Engineer: The target is an EfeO-type cupredoxin-like domain-containing protein from Alphaproteobacteria.

Target sequence: MLYFMICALAAALPAYAGGFVEVDLIIKDHKFHPETLKLPAGKKIRITVHNQDSTIEEFESIDLKREKIVLGNSKARVILAPLKPGTYKFFGEFHEETAQGKIVVEQETGKDV

Starting nanobody: QVQLQESGGGLVQPGGSLRLSCAASGFTFSSILDSWVRQAPGEGREWVSSIFVDDGRTFYAKSVKGRFTIARDNVKNTLYLLMDSLKSDDTAVYYCAKEYEDDDYSGVSWGQGTQVTVSS

Here is the predicted structure of the unmutated complex.
């Protein structure tokens, strides 16, 4: 009786293209969490903004040309085109005194693919 | 940027009704989310109602649910707020907001407000 053992080698597949880097951003107590969101340069980004307050808020950034209403106890998505390295401020217009944040975009220095 | 103007505010007795309208002018894309927000003297802004343009889903603050109706006229691209059973607590300036989005832009246009006063 002859047994064939088939060793399946993991073949490197082409890198998946066209996907989003997915990140979460939370509104709670009229503040963004985290206040600093670190993102890779040159990638499409989808930010899911979760509003855990009962009051309306916005994700607003002049630098990014984005303004998105986030209803209370709800969520909204903010789509970012690939960005250059830099710092991009954002705020919540309904609670500007407390709802402040920034996105720090850095060139990737490691290899992950 | 879109310019918005509210109309239909005024003085009304408790239990009365009003219909607010919000008209857009200037260059416009179709909005994706339309909202009414109100502000009473000395208070912060309070969300009233929202409607998604694509599927017509509506949302209301607890304080107005069952008394107010948000609606759109898609032909005129006009936003409405039908207010019934008005109470003195509904006294405020009412603002419309229209959220716009395309591939590289998302933004909100705000109206200048219309006064609603509920008093006997």
């Amino acid at each position: 009786m002859l047994y064939f053992m088939i060793c399946a080698l993991a073949a490197a597949l082409p890198a998946y293209a066209g996907g989003f880097v997915e990140v979460d951003l939370i509104i709670k107590d009229h503040k963004f969490h985290p206040e600093t969101l670190k993102l890779p340069a040159g990638k499409k980004i989808r930010i899911t903004v979760h509003n855990q307050d009962s009051t309306i808020e916005e994700f607003e950034s002049i630098d990014l040309k984005r303004e998105k209403i986030v209803l209370g106890n709800s969520k909204a998505r903010v789509i970012l085109a690939p960005l250059k390295p830099g710092t991009y401020k954002f705020f919540g217009e309904f609670h500007e005194e407390t709802a402040q944040g920034k996105i720090v975009v850095e060139q990737e220095t490691g290899k992950d693919v | 940027q879109v310019q918005l103007q509210e109309s239909g505010g005024g003085l009304v007795q408790p239990g009365g009704s009003l219909r607010l309208s919000c008209a857009a002018s200037g260059f416009t894309f179709s909005s994706i989310l339309d909202s009414w927000v109100r502000q009473a003297p000395g208070e912060g802004r309070e969300w009233v109602s929202s409607i998604f343009v694509d599927d017509g889903r509506t949302f209301y603050a607890k304080s107005v649910k069952g008394r107010f109706t948000i609606a759109r006229d898609n032909v005129k691209n006009t936003l409405y707020l039908l207010m019934d059973s008005l109470k003195s607590d509904d006294t405020a300036v009412y603002y419309c907001a229209k959220e716009y989005e395309d591939d590289d832009y998302s933004g909100v246009s705000w109206g200048q407000g219309t006064q609603v006063t509920v008093s006997s």

Analyst: All structures and binding outcomes here are computed predictions, not assay measurements.

Engineer: Numbering sequentially along each chain, the first candidate changes the binder's CDR3 loop: S to E at position 106 and V to Y at position 108. What happens?

Analyst: S106 hydrogen-bonds to the backbone of target E67, and V108 rests against target E67 and I69. Predicted affinity falls sharply. No reliable binding arrangement emerges, and neither mutation can be blamed separately.

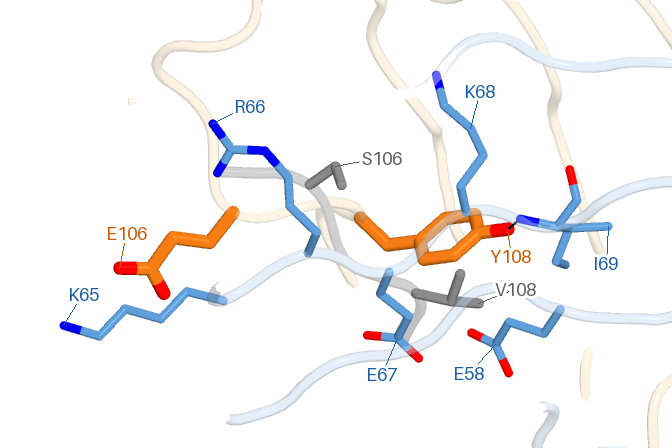
S to E at position 106 and V to Y at position 108, with old side chains gray, new ones orange and target residues, including E67 and I69, blue. Here and below, any dashes link polar atoms that lie close in one sampled model; the text counts only contacts that most of the models share.

Engineer: What about E to D at position 101, also in CDR3?

Analyst: E101 forms a salt bridge with target K68. Predicted affinity is essentially unchanged, so the starting design remains the reference. The shorter acid keeps the bridge, suggesting that either length serves.

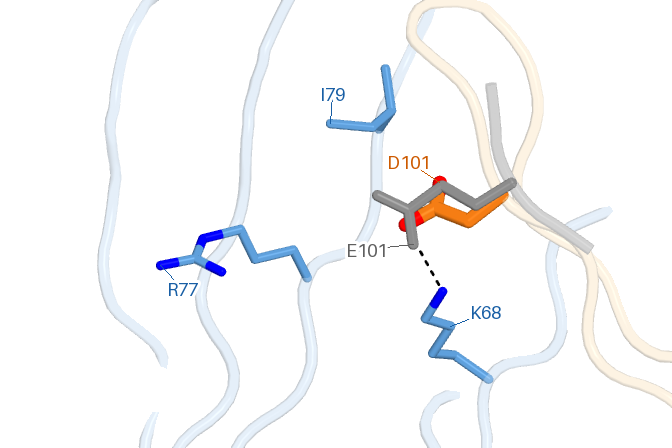
E to D at position 101 near target K68, with the old binder overlaid on the new pose.

Engineer: And E to Q at position 99 in CDR3, with S to D at position 106?

Analyst: E99 salt-bridges target K68 and hydrogen-bonds to the target's I69 backbone, while S106 bonds to its E67 backbone. The calculation favors this pair, which becomes the reference.

The binder shifts. Q99 keeps the I69 bond, while D106 pairs with K68 and bonds to the backbone of target I79. Binder R45 gains a bridge to target E58, binder Y100 bonds to K68, and binder E101 trades K68 for the target's R77 backbone. Binder D104 and V108 lose target R66 and I69, respectively. Relocating the negative charge may suit K68, but neither mutation is tested alone.

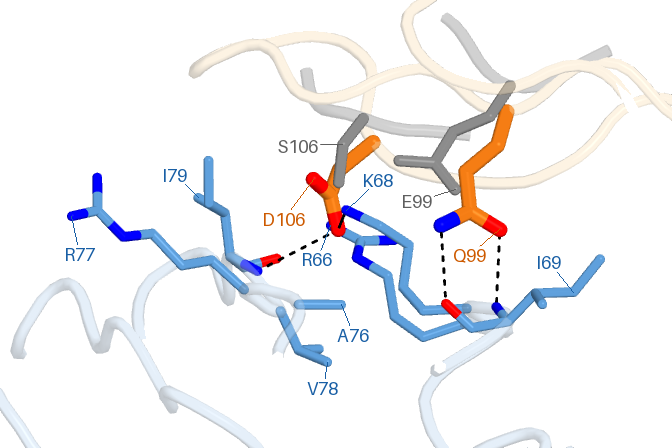
E to Q at position 99 and S to D at position 106 near target K68, I69 and I79, with the old binder overlaid on the new pose.

Engineer: How does V to H at position 108 fare?

Analyst: V108 now leans on target E67. Predicted affinity falls. Histidine bonds to the E67 backbone and also reaches target K68 and I69, but binder E101 loses its bond to target R77. Accommodating the polar ring may cost more than its contacts return.

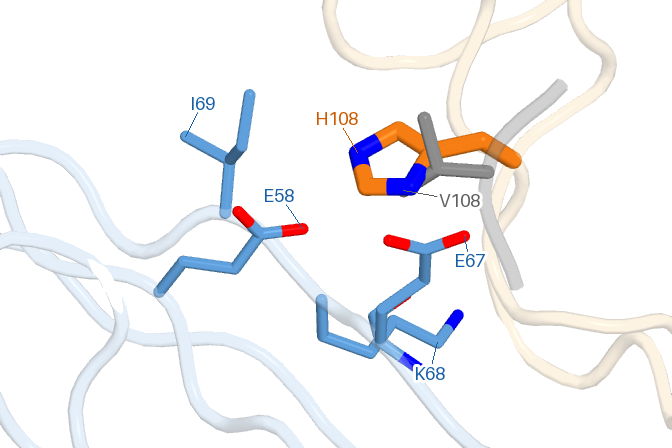
V to H at position 108 beside target E67, K68 and I69.

Engineer: What of S to L at position 35 in CDR1, plus Q to W at position 99?

Analyst: S35 only grazes target I69, whereas Q99 lies against target K68 and I69 and bonds to the latter's backbone. The pair is strongly disfavored by the calculation. The binder has no dependable placement, perhaps because the larger side chains crowd I69.

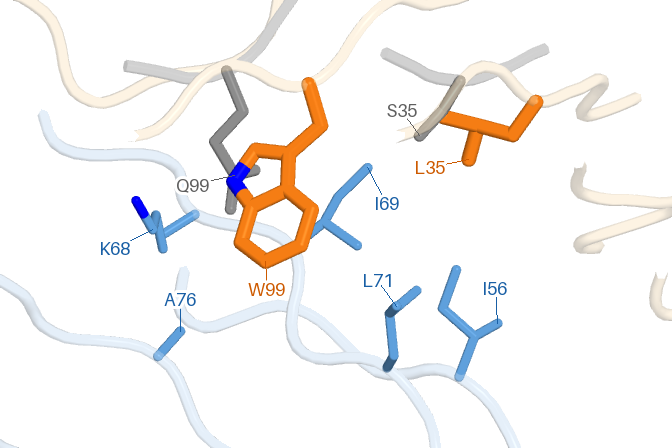
S to L at position 35 and Q to W at position 99 near target K68, I69 and L71.

Engineer: In CDR2, S50 touches target L71. What does S to V at position 50 do?

Analyst: Predicted affinity drops. Valine touches target I69 as well as L71, so the contacts alone don't explain the loss.

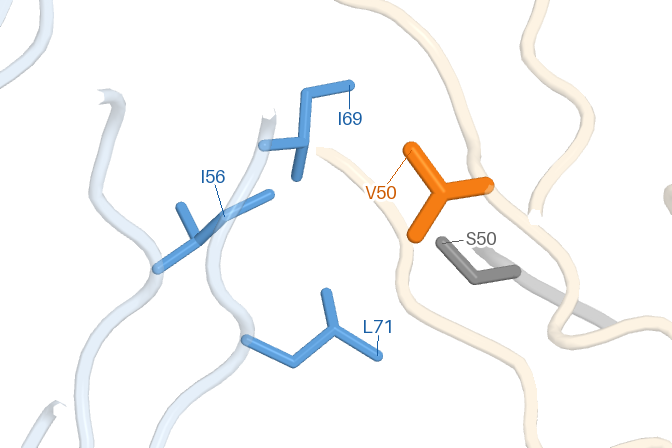
S to V at position 50 near target I56, I69 and L71.

Engineer: Back in CDR3, how about Y to G at position 100 with D to E at position 106?

Analyst: The Y100 backbone bonds to target K68, and D106 engages target K68 and I79. Predicted affinity falls steeply, with no convincing complex. Glycine may loosen the loop and glutamate may overreach, but this pair cannot separate those effects.

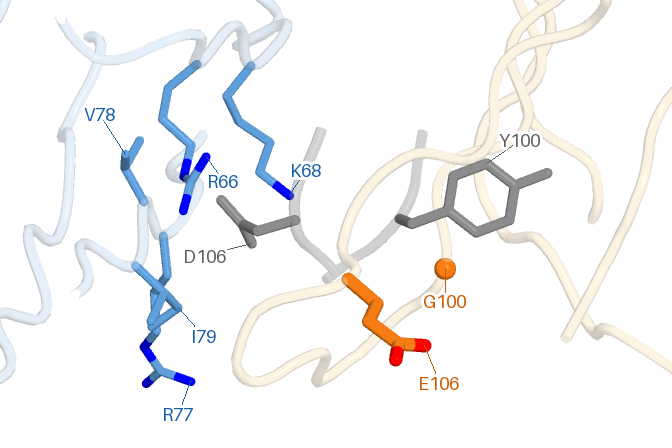
Y to G at position 100 and D to E at position 106, with target R66, K68 and I79.

Engineer: And D to E at position 106 alone?

Analyst: The same K68 salt bridge and I79 backbone bond are at stake. The calculation strongly disfavors it and cannot place the binder reliably. Since the charge is preserved, aspartate's shorter reach probably matters.

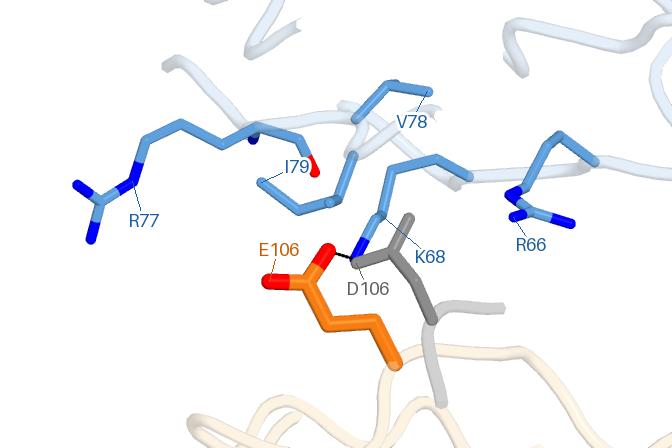
D to E at position 106 near target R66, K68 and I79.

Engineer: What follows from E to Y at position 101 with V to L at position 108?

Analyst: E101 contacts target R77 and bonds to its backbone, while V108 touches target E67. Predicted affinity falls a long way. Without a trustworthy structure, the cause could be the lost charge near R77 or added bulk at either site.

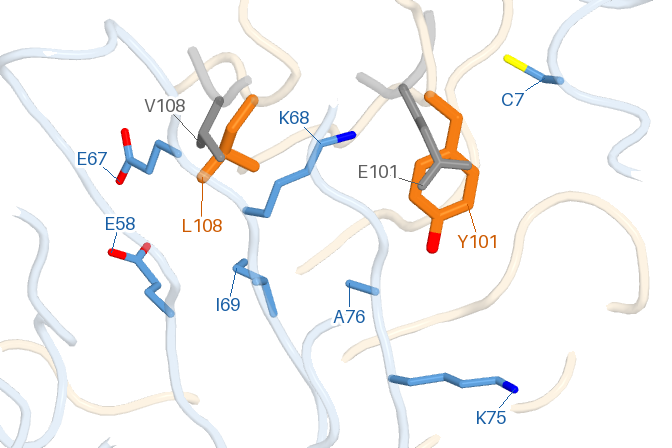
E to Y at position 101 and V to L at position 108, with target E67, I69 and A76.

Engineer: What about D to F at position 106?

Analyst: D106 pairs with target K68 and both touches and hydrogen-bonds to target I79. This candidate is heavily disfavored by the calculation, and its docking is uncertain. A hydrophobic ring presumably cannot replace those polar interactions.

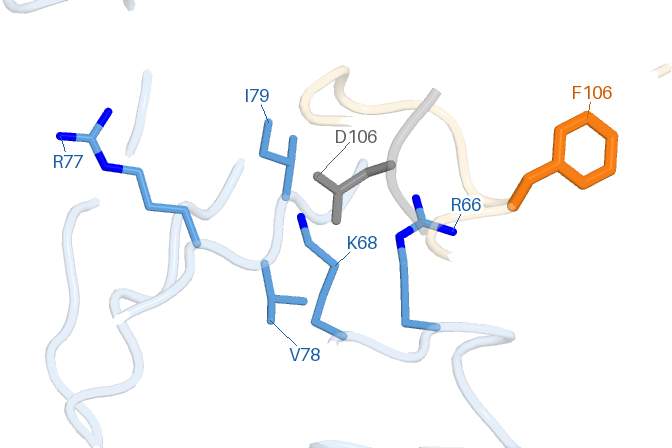
D to F at position 106 near target K68 and I79, with the variant overlaid on the earlier pose.

Engineer: And F to E at position 59 in CDR2, together with Y to A at position 100?

Analyst: F59 sits against target L71, and Y100 bonds through its backbone to target K68. Predicted affinity drops greatly, and no clear binding mode remains. A charge beside leucine is plausibly costly, though losing the tyrosine ring could also matter.

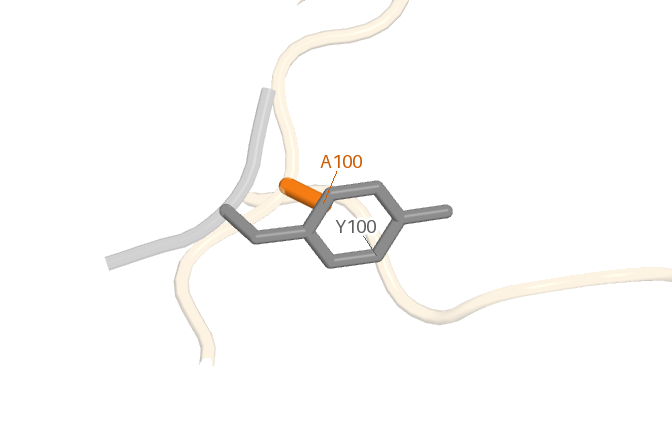
Y to A at position 100, with no target residue close enough to draw.

Engineer: How does Y to H at position 100 compare with the reference?

Analyst: Y100's contact is just that backbone bond to target K68. The calculation strongly disfavors the change and yields no reliable complex. Histidine has the same backbone, so the contacts don't explain this; tyrosine may support the loop's shape.

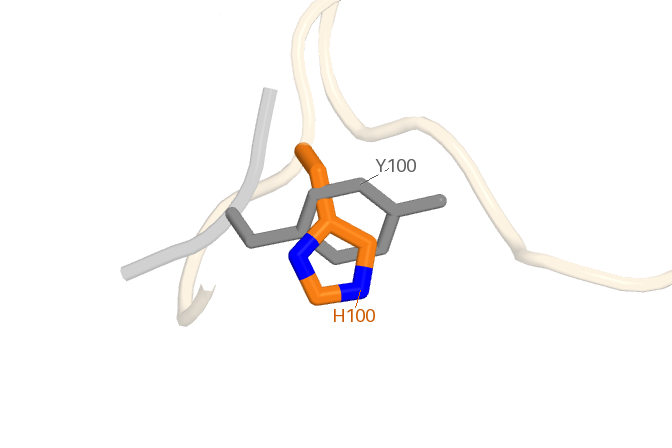
Y to H at position 100, with no target residue near enough to show.

Engineer: What does S to L at position 50 give?

Analyst: S50 lies against target L71. Predicted affinity falls sharply, leaving the binder's placement unresolved. With valine worse than serine and leucine much worse, space here appears limited.

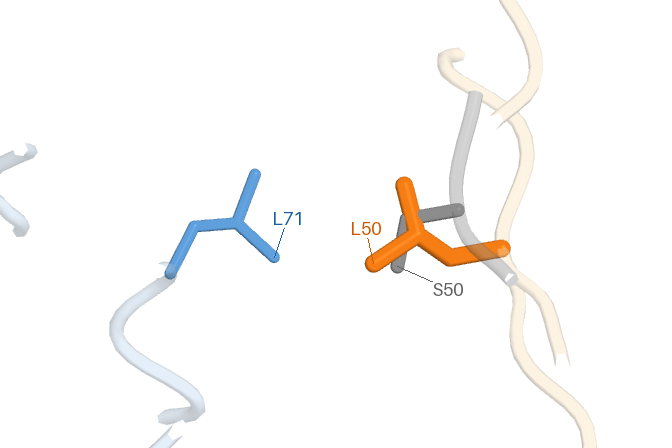
S to L at position 50 beside target L71.

Engineer: In CDR3, what about D to N at position 102 and D to G at position 103?

Analyst: D102 brushes target I79, and D103 rests on target F20. The pair is strongly disfavored by the calculation, with no credible pose. Removing both charges or loosening the loop could be responsible.

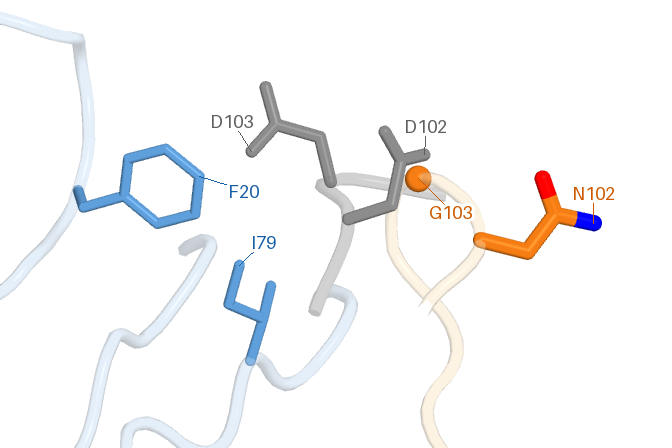
D to N at position 102 and D to G at position 103 near target F20 and I79.

Engineer: And V to L at position 108 by itself?

Analyst: V108 touches target E67. Predicted affinity rises, making this the reference. Leucine keeps E67 and reaches target I69, and that hydrophobic contact seems to outweigh losing the bridge from binder R45 to target E58. The earlier pairing therefore probably suffers from tyrosine at position 101.

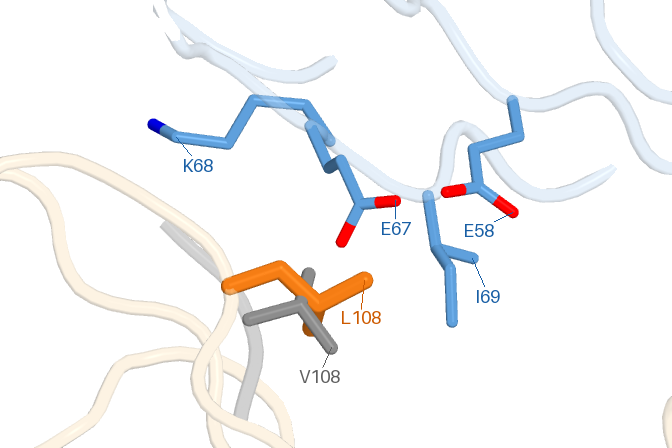
V to L at position 108 near target E58, E67 and I69.

Engineer: What happens with D to Q at position 106?

Analyst: D106 now bridges target R66 and K68, touches target V78 and I79, and keeps its I79 backbone bond. Predicted affinity falls steeply. Glutamine finds no lasting partner, and binder S50, E101 and D103 lose contacts too, suggesting that aspartate anchors the wider interface.

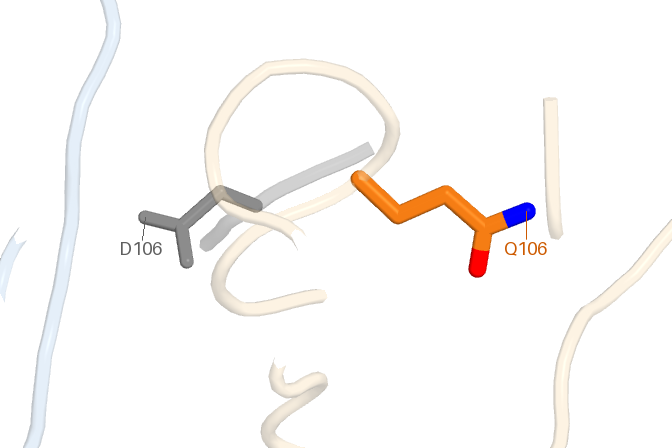
D to Q at position 106, with the old binder overlaid on the new pose and no target residue close enough to draw.

Engineer: How about D to G at position 102?

Analyst: D102 only skims target I79. The mutation is favored by the calculation and joins the reference. Glycine also just skims I79, while binder E101 loses its bond to the target's R77 backbone and binder D103 leaves target F20. These changes don't explain the gain; glycine may relieve loop strain.

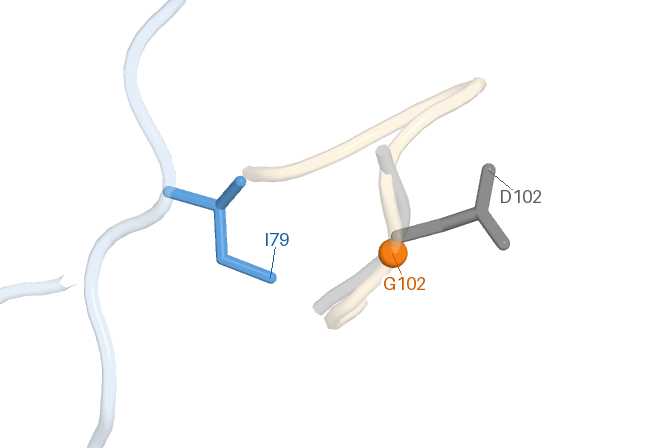
D to G at position 102 near target I79.

Engineer: And F to Y at position 52 in CDR2, with D to W at position 106?

Analyst: F52 contacts target L71, and D106 holds target R66, K68 and I79. Predicted affinity plunges, with no dependable structure. Losing aspartate is the likely cause, given its other replacements, but the effect of Y52 is unknown.

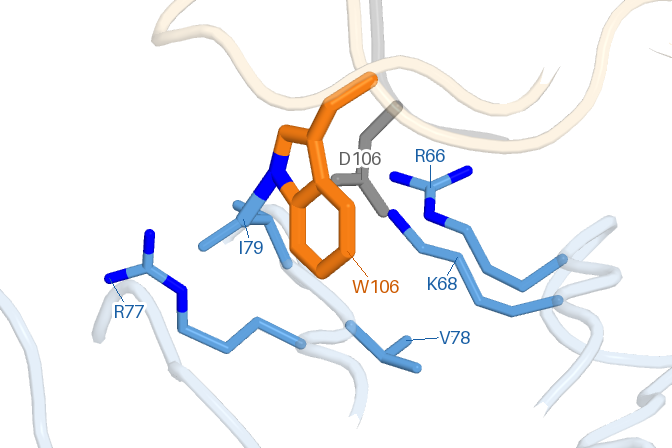
D to W at position 106 near target R66, K68 and I79.

Engineer: Which design is best overall?

Analyst: It carries E to Q at position 99, D to G at position 102, S to D at position 106 and V to L at position 108. Its predicted affinity is far above the starting design's, and its interface is modelled with confidence.

Final sequence: QVQLQESGGGLVQPGGSLRLSCAASGFTFSSILDSWVRQAPGEGREWVSSIFVDDGRTFYAKSVKGRFTIARDNVKNTLYLLMDSLKSDDTAVYYCAKQYEGDDYDGLSWGQGTQVTVSS

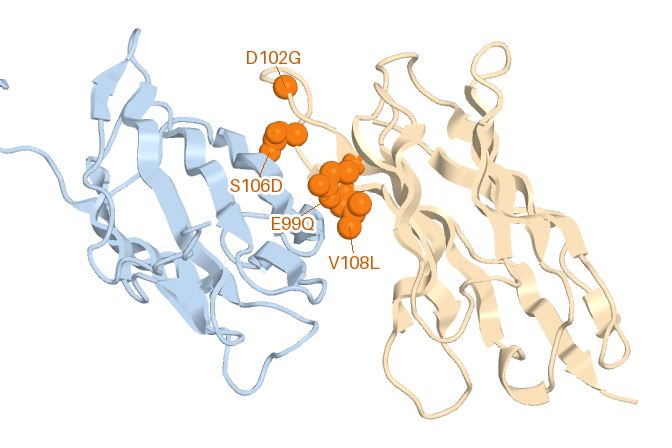
The final complex, with the target pale blue, the binder pale orange and side chains that differ from the start as orange spheres.

Engineer: What does this target want from a binder?

Analyst: The predictions favor a CDR3 that hydrogen-bonds along the target's strand from R66 to I69. Aspartate at binder position 106 appears central, pairing with target R66 and K68 and bonding to the I79 backbone. Around it, they favor leucine at 108 against target I69, tyrosine at 100 and glycine at 102. Glutamine at 99 bonds to the I69 backbone, though its separate benefit is untested. Binder acids E101 and D103 meet target R77 and K44.

Outside CDR3, binder L33, W47, F52 and F59 give target L71 a hydrophobic surround, with small serine preferred at 50. In the framework, R45 pairs with target E67 and E93, and W110 bonds to E67.

The predictions argue against lengthening or neutralizing the binder's D106, enlarging S50, replacing Y100 or putting histidine at 108, even where a substitute adds contacts.